# Design review: a three-helix contact surface on RadC from Comamonadaceae

## The two sequences and the site

The target is the DNA repair protein RadC from Comamonadaceae; the sequence used may be one domain of it.

Target sequence: MRKKTATSPRQTYDDLTISRALSILQTRLKQHPAFTHPESVKNFLRLQAQSLPNEIFAVMHLDAQNRLIDYERLFHGTLTRTNVYPREVVKRAIAMNAAAVILHHNHPSGACNPSAEDIAITRCLRAALALVEIDVLDHVVTSDAGACSMAERGLLA

The binder is a 90-residue minibinder.

Starting design: QKPTKFEKFSKKFKKMMKKYGKDGQTPEKFDKILEGMDEEQQLDIMVDYMFAMLEKFAKNNYSNYDIDKDGKIDPDSLAEFLKEFKKDFQ

Structure prediction before any mutation:
């Protein structure tokens, strides 16, 4: 077991502020279509990934009105064909009764620009989910520098 | 009442089994295997079986896909295969 570190009062306050912001954004996303406020999606995902030391891959499951059903972290590590499993994304989306999804992964450091591998994996997941009539509406890459939407950049084709 | 994604998938899965499944594998025999399982357990098995059928079909019928050193199909090739497969299936 690694030694525990004492939490300063400022760090505790910052953590509570982040938790409250996430709760507010999650409530808005569950009550309103995700793309009526696209910055809410980006801000939610940035806060979900803030200060993570490693890459994650996650899914926002959306209902037929594009409201958030749930957000799930599915995989850890660099987004590659070897650690992103289309079958698991399909299983979870069906289990959540999702009509659509927004895909998410983070870059712990550096820019949020999607790589060629990110684009290729997104196309594969979109094709796999299309077999079960579930739409991929976006893939958002976040980093400490910001958030990049593949849909806004025309990269979902 | 609108069918759930699980209900729609179960129907599509049975169509896939009939078209791409192993010899002698029927939806009725598969239903007996799933008997007594809850929906999430059934889903886990059906999705795994569907992807196994798709992988075997791709390897047997699409020899020009780009394959890396460990025998896996690169994401762009797999995406193209899945798009073509969906056209044939729909």
């Amino acid at each position: 077991m690694r030694k525990k570190t004492a939490t300063s009062p400022r760090q505790t306050y910052d953590d509570l502020t982040i938790s409250r912001a996430l709760s507010i954004l999650q409530t808005r996303l569950k009550q309103h279509p995700a793309f009526t406020h696209p910055e809410s999606v980006k801000n939610f995902l940035r806060l979900q990934a803030q200060s993570l030391p490693n890459e994650i891959f996650a899914v926002m499951h959306l209902d037929a009105q594009n409201r958030l059903i749930d957000y799930e972290r599915l995989f850890h590590g660099t987004l590659t064909r070897t650690n992103v499993y289309p079958r698991e994304v399909v299983k979870r989306a069906i289990a959540m009764n999702a009509a659509a999804v927004i895909l998410h992964h983070n870059h712990p450091s550096g820019a949020c620009n999607p790589s060629a591998e990110d684009i290729a994996i997104t196309r594969c997941l979109r094709a796999a989910l299309a077999l079960v009539e579930i739409d991929v509406l976006d893939h958002v890459v976040t980093s400490d520098a910001g958030a990049c939407s593949m849909a806004e950049r025309g990269l979902l084709a | 009442q609108k069918p759930t994604k699980f209900e729609k998938f179960s129907k599509k899965f049975k169509k896939m089994m009939k078209k791409y499944g192993k010899d002698g594998q029927t939806p009725e025999k598969f239903d007996k295997i799933l008997e007594g399982m809850d929906e999430e357990q059934q889903l886990d098995i059906m999705v795994d079986y569907m992807f196994a059928m798709l992988e075997k079909f791709a390897k047997n019928n699409y020899s020009n896909y780009d394959i890396d050193k460990d025998g896996k199909i690169d994401p762009d090739s797999l995406a193209e295969f899945l798009k073509e497969f969906k056209k044939d299936f729909q």

The structures and the effects on binding described here were all computed, with a structure prediction model judging each interface; nothing was measured.

The site on the target is mostly helical. One stretch runs from P86 to A95 and carries the basic residues R87, K91 and R92 among the nonpolar V90, I94 and A95. A second runs from A120 to V132, with small residues such as C124, A127 and A128 leading to L131. Loop residues N97, A98, E133 and I134 lie at one edge, and R81 and T82 at another.

Three binder helices covered this surface in the starting design. On helix 1, K5 and F9 packed near I94, and K8 paired with the target's E133. On helix 3, L43, V47 and F51 supplied nonpolar contacts while E40, D44 and D48 faced the target's basic residues. Helix 4 laid P75, L78, A79, L82 and K86 along the second target helix.

## Helix 3 over the first target helix

The first candidate carried two changes on helix 3, L to E at position 43 and D to E at position 48. Predicted effect: strongly unfavorable for binding. The starting design therefore remained the best design so far. In it, the binder's L43 packed on K91, I94 and A95 of the target, and D48 formed salt bridges with R87 and K91, with the target's acidic E88 close by. With both changes in place, the model found no placement it could trust, so there are no new contacts to read. A likely contributor is the charge that E43 brings to a spot where leucine had met nonpolar I94 and A95, but the two changes were not separated.

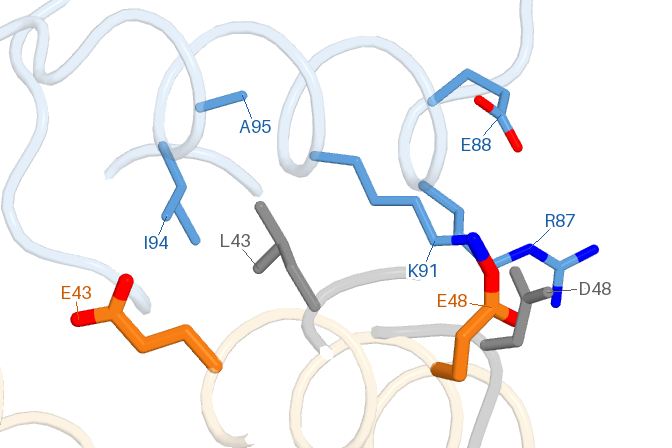
Close-up of L to E at position 43 and D to E at position 48, with the old side chains gray, the new ones orange, and target residues R87, E88, K91, I94 and A95 blue. In every panel, a dashed line is a polar contact in that particular model; only those that persist from model to model count as bonds in the text.

The next candidate changed F to S at position 51 and L to Y at position 54, again on the starting design. Modeling suggested that, upon these changes, the binder lost a great deal of affinity for the target, and the best design so far stayed as it was. F51 had packed on the target's P86, R87, V90 and A128, reaching both target helices, whereas L54 had only grazed L131. Again the model gave no dependable pose. Serine is far too small and polar to replace a phenylalanine's nonpolar contacts, which probably mattered here, although the share due to Y54 is unknown.

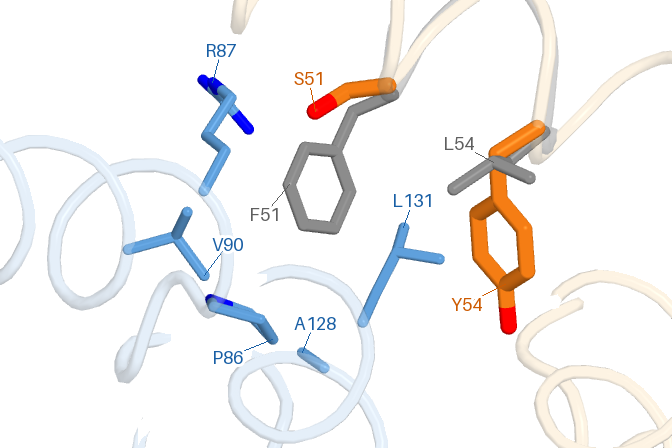
Close-up of F to S at position 51 and L to Y at position 54, with target residues P86, R87, V90, A128 and L131.

## The edge near A127 and L131

A further candidate changed M to F at position 50 on helix 3 and K to Y at position 83 on helix 4. Predicted outcome: the pair leaves the complex with the target essentially unchanged, so it was not carried forward. M50 had no lasting contact with the target, and K83 had made only slight contact with A127 and A157. The new F50 packed on L131 and Y83 packed on A127, while the binder's V47 lost its packing on V90. That loss may have offset the added aromatic contact.

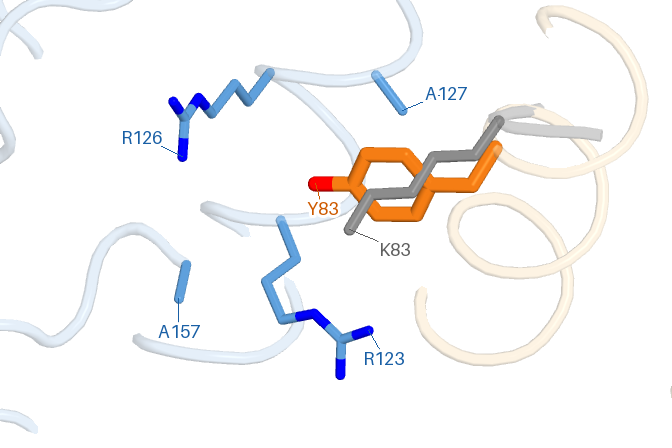
Close-up of K to Y at position 83, with target residues R123, R126, A127 and A157.

Then came F to Y at position 6 on helix 1 and F to I at position 85 on helix 4. Predicted effect: neutral for binding, and the starting design was kept. Residue 6 grazed the target's I94 both before and after. I85 packed on L131, which F85 had only brushed. The contacts do not explain why this small gain brought no predicted benefit.

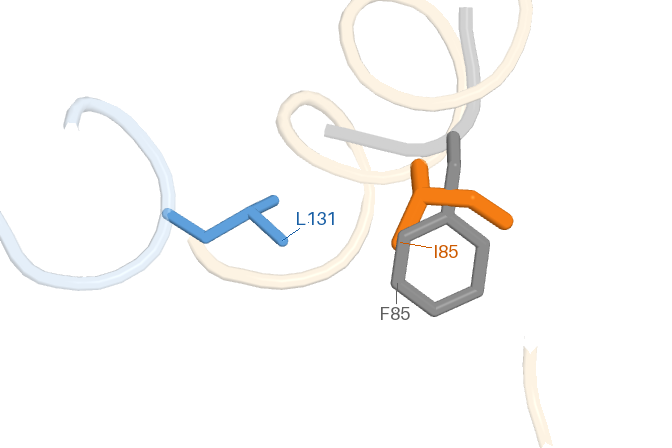
Close-up of F to I at position 85, with target residue L131.

## Helix 1 at the loop edge, and positions around it

The following candidate combined K to L at position 5 with E to Q at position 40. Modeling suggested that, upon these changes, the binder retained its affinity for the target, and the best design so far did not change. K5 had packed on I94, N97, A98 and I134, its backbone hydrogen-bonded to N97, and its side chain hydrogen-bonded to the backbone of E133. L5 kept the backbone bond and most of the packing but lost the side-chain bond. At position 40, the salt bridge with the target's R92 gave way to light contact with R92 and A95. The retained nonpolar contact at position 5 may have helped cover these polar losses.

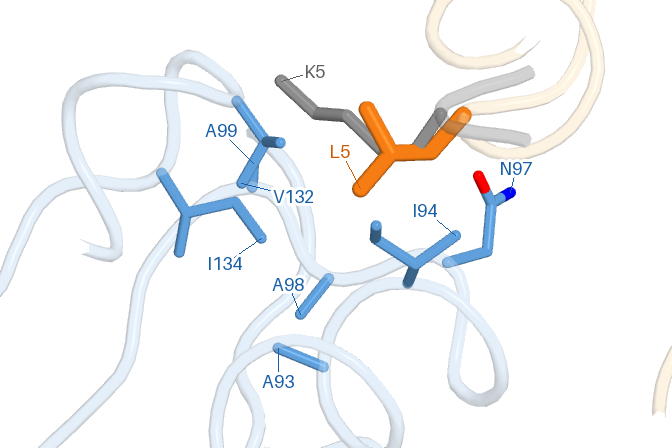
Close-up of K to L at position 5, with target residues A93, I94, N97, A98, A99, V132 and I134.

Next were Y to F at position 62, in a loop, and K to Q at position 86 on helix 4. Predicted outcome: the complex with the target stays about as stable as before, and neither change was adopted. Position 62 made no lasting contact with either residue. Q86 packed on A130 and L131 just as K86 had, which suggests that the lysine's positive charge contributed little there.

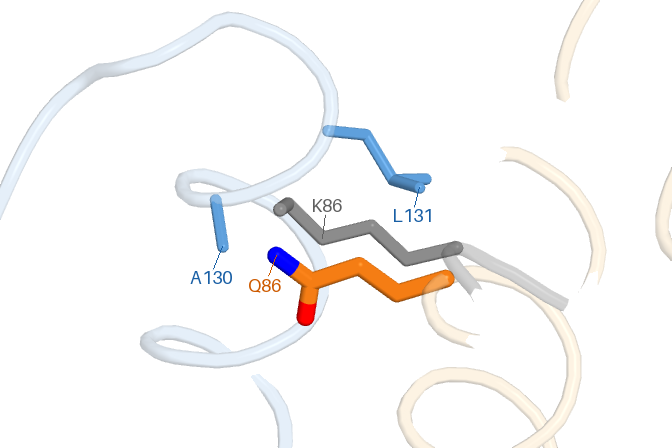
Close-up of K to Q at position 86, with target residues A130 and L131.

Another candidate changed D to N at position 48 and L to M at position 82. Predicted effect: neutral for binding, with the starting design still in front. N48 exchanged the salt bridges to R87 and K91 for a hydrogen bond to K91. M82 held the packing of L82 on A127 and A128 and added L131. Losing the charge at position 48 also removed its repulsion from the target's E88, so the gains and losses may have balanced.

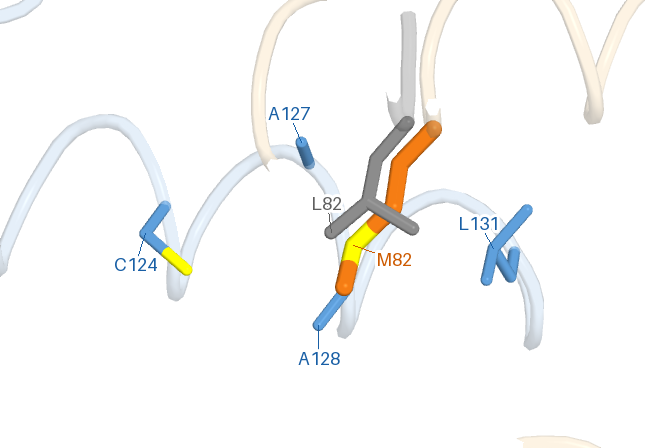
Close-up of L to M at position 82, with target residues C124, A127, A128 and L131.

Two loop positions followed, D to H at position 70 and D to E at position 74. Modeling suggested that, upon these changes, the binder retained its affinity for the target, and the best design so far stood. Residue 70 had no lasting contact in either form, and D74 gave up only a slight touch on the target's R81. With so little contact at stake, a small effect is unsurprising.

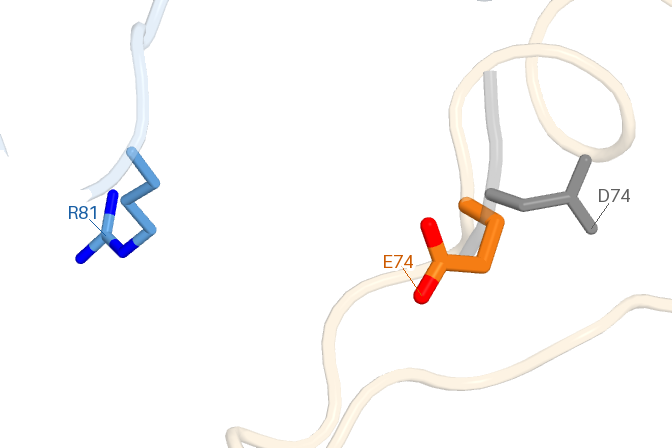
Close-up of D to E at position 74, with target residue R81.

## Position 5 with helix 3, and position 5 with position 12

The candidate after that paired K to M at position 5 with D to L at position 44. Predicted outcome: the pair strongly destabilizes the complex with the target, so the starting design was retained. M5 left I94, N97, A98 and I134 for V132 and E133, losing both hydrogen bonds. L44 packed on K91 and I94 but could not keep D44's salt bridge with K91. Elsewhere, the binder's F9 lost I94, E40 lost its salt bridge with R92 and L43 lost K91, outweighing new packing by D48 on K91 and M50 on L131. An uncharged leucine facing K91 is a plausible weakness, but M5 changed alongside it.

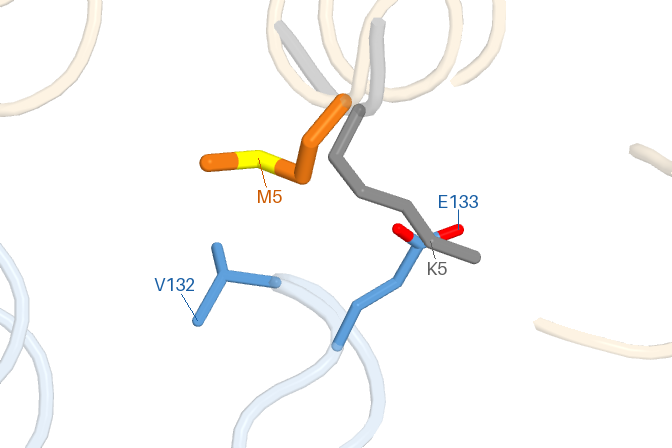
Close-up of K to M at position 5, with the old binder laid onto the new pose and target residues V132 and E133.

A candidate with K to Q at position 5 and K to I at position 12, both on helix 1, was also built on the starting design. Predicted effect: favorable for binding, by a clear margin. It became the best design so far, and both changes were carried forward. Q5 kept its packing on I94, N97 and A98 and its backbone hydrogen bond to N97, while losing I134 and the side-chain bond to E133's backbone. K12 had merely skimmed L131 and E133; I12 packed on V132 and E133. M50 gained V132, and K8 lost its salt bridge with E133. New nonpolar contact with V132 probably helped, though the pair was never split.

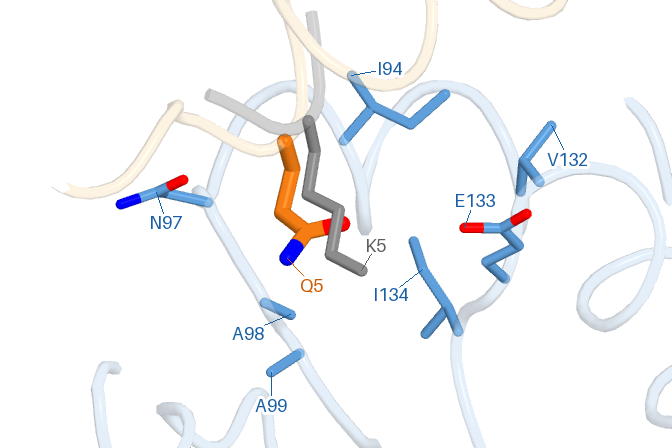
Close-up of K to Q at position 5, with target residues I94, N97, A98, A99, V132, E133 and I134.

## Helices 3 and 4 around L131

With Q5 and I12 in place, the next candidate changed L to V at position 54 and K to H at position 86. Modeling suggested that, upon these changes, the binder gained affinity for the target, again by a clear margin. Both were kept in the new best design. V54 only touched L131 lightly where L54 had packed on it, but H86 packed on A130 as well as L131, and the binder's M50 and L82 both gained L131. A salt bridge between the binder's D76 and the target's R123 was lost. The broader nonpolar contact around L131 may account for the gain, without showing which change produced it.

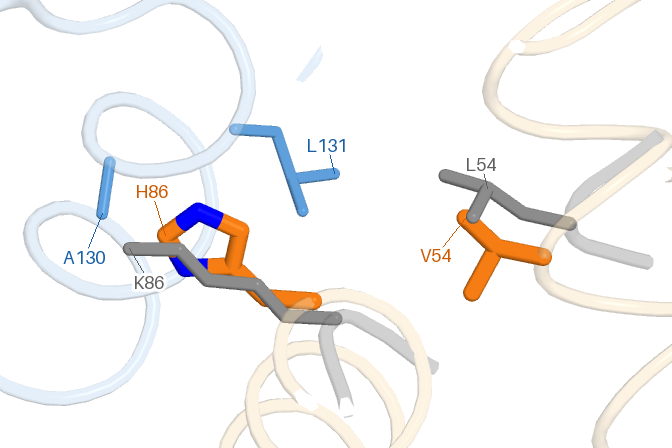
Close-up of L to V at position 54 and K to H at position 86, with target residues A130 and L131.

## Helix 4, its neighboring loop, and K91

On this updated design, D to L at position 44 was combined with A to L at position 79. Predicted outcome: the pair strongly destabilizes the complex with the target, and the best design so far was left alone. L44 once more replaced the salt bridge to K91 with packing on K91 and I94. L79 packed on R123 instead of C124, where A79 had sat. Q5 lost I94 and N97, including its backbone hydrogen bond, although its side chain bonded to the backbone of V132 and K8 regained E133. The larger side chain at position 79 may have crowded helix 4, but L44 is an equally open suspect.

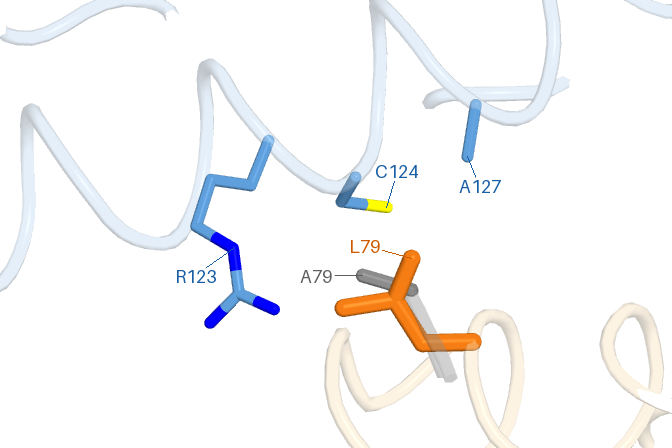
Close-up of A to L at position 79, with target residues R123, C124 and A127.

A candidate with F to M at position 30 on helix 2 and K to Q at position 72 in the loop before helix 4 came next. Predicted effect: neutral for binding, leaving the best design so far in place. Position 30 had no lasting target contact before or after. K72 had packed on T82, and Q72 did not, so that contact appears to be dispensable.

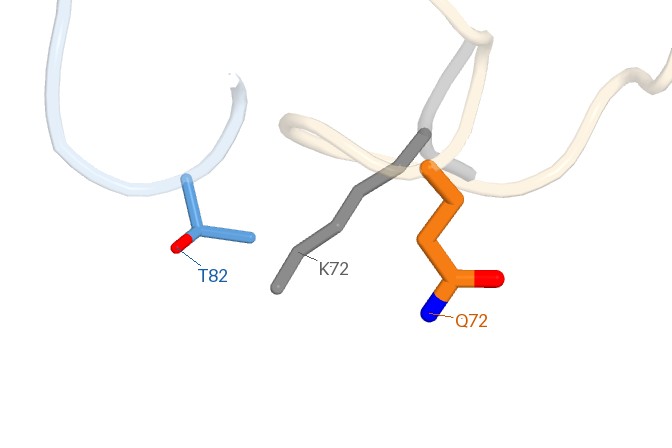
Close-up of K to Q at position 72, with target residue T82.

## Helix 3 again, from K91 to A128

Next, L to M at position 43 was joined by D to Q at position 44. Modeling suggested that, upon these changes, the binder retained its affinity for the target, and the best design so far was not replaced. M43 still packed on K91 and I94 but lost A95. Q44 packed on K91 without a salt bridge. Q5 also lost I94, and K72 lost T82. Both new side chains keep the general character of the old ones, nonpolar at 43 and polar at 44, which may be why the pair was tolerated.

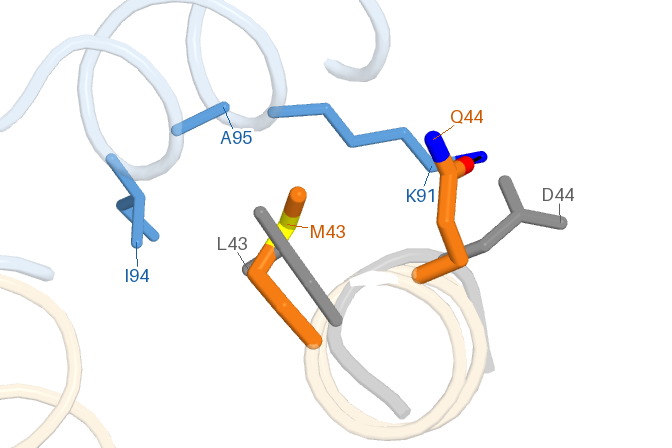
Close-up of L to M at position 43 and D to Q at position 44, with target residues K91, I94 and A95.

The last candidate changed F to Y at position 51 and A to V at position 79. Predicted outcome: the pair destabilizes the complex with the target, plainly though less severely than the worst candidates, so it was set aside. F51 had packed on P86, R87, V90 and A128. Y51 packed on R87 and L131, and its side chain hydrogen-bonded to the backbone of A128. V79 kept C124. The binder's D48 lost its salt bridge with R87, and P75 lost A120 and I121. The reduced nonpolar contact of residue 51 with P86 and V90 is a likely factor, not an isolated one.

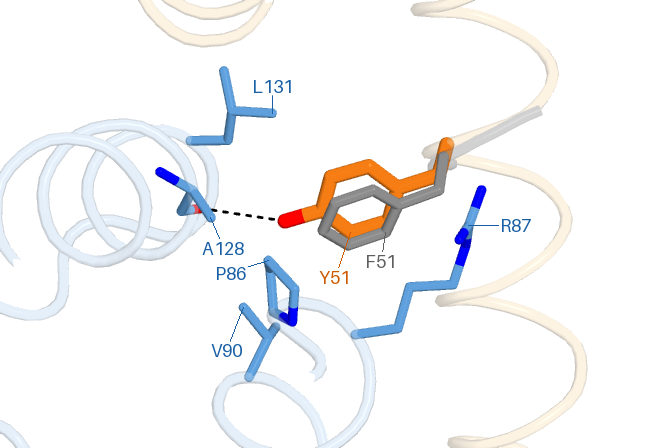
Close-up of F to Y at position 51, with target residues P86, R87, V90, A128 and L131.

## The complete interface

The best design overall was the one carrying Q5, I12, V54 and H86. It was predicted to bind far better than the starting design, with a confidently modeled interface.

Final design: QKPTQFEKFSKIFKKMMKKYGKDGQTPEKFDKILEGMDEEQQLDIMVDYMFAMVEKFAKNNYSNYDIDKDGKIDPDSLAEFLKEFHKDFQ

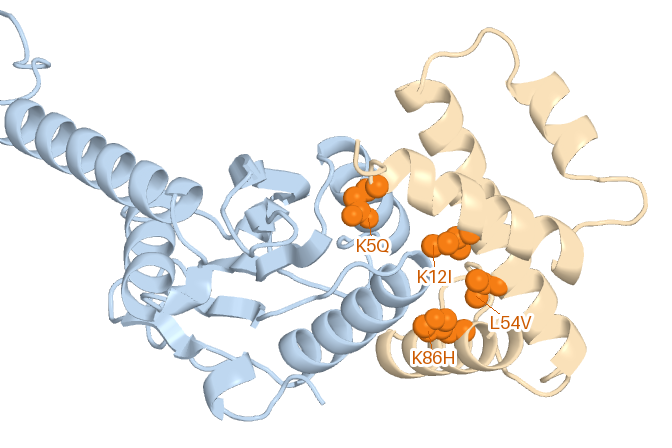
The whole final complex, with the target pale blue, the binder pale orange, and the side chains that differ from the start shown as orange spheres.

## What this target wants from a binder

The predictions favor a nonpolar core on helix 3. Position 51 should stay phenylalanine, reaching P86, V90 and A128: serine and tyrosine both appeared in weaker candidates, each with a partner change. Position 43 suits leucine, and methionine was tolerated; glutamate there belonged to a failed pair.

Facing K91, position 44 appears to need a polar side chain. Aspartate served well and glutamine was tolerated, while leucine appeared in two candidates predicted to be much weaker, never alone. At position 48, aspartate can reach R87 and K91, and asparagine was tolerated; glutamate remains doubtful because it was tried only beside E43.

On helix 1, glutamine at position 5 and isoleucine at position 12 are favored as a pair, joining contact at I94 and N97 to packing on V132. Leucine at 5 was tolerated, and methionine was seen only in a failed pair. Near L131, valine at 54 with histidine at 86 is likewise favored as a pair. Alanine at 79 is the safe choice beside C124, since both larger replacements came in weaker candidates, though always with another change.

Above all, the predictions advise against putting charge into the nonpolar patch near I94, shrinking the aromatic residue at 51, or giving up polar character opposite K91.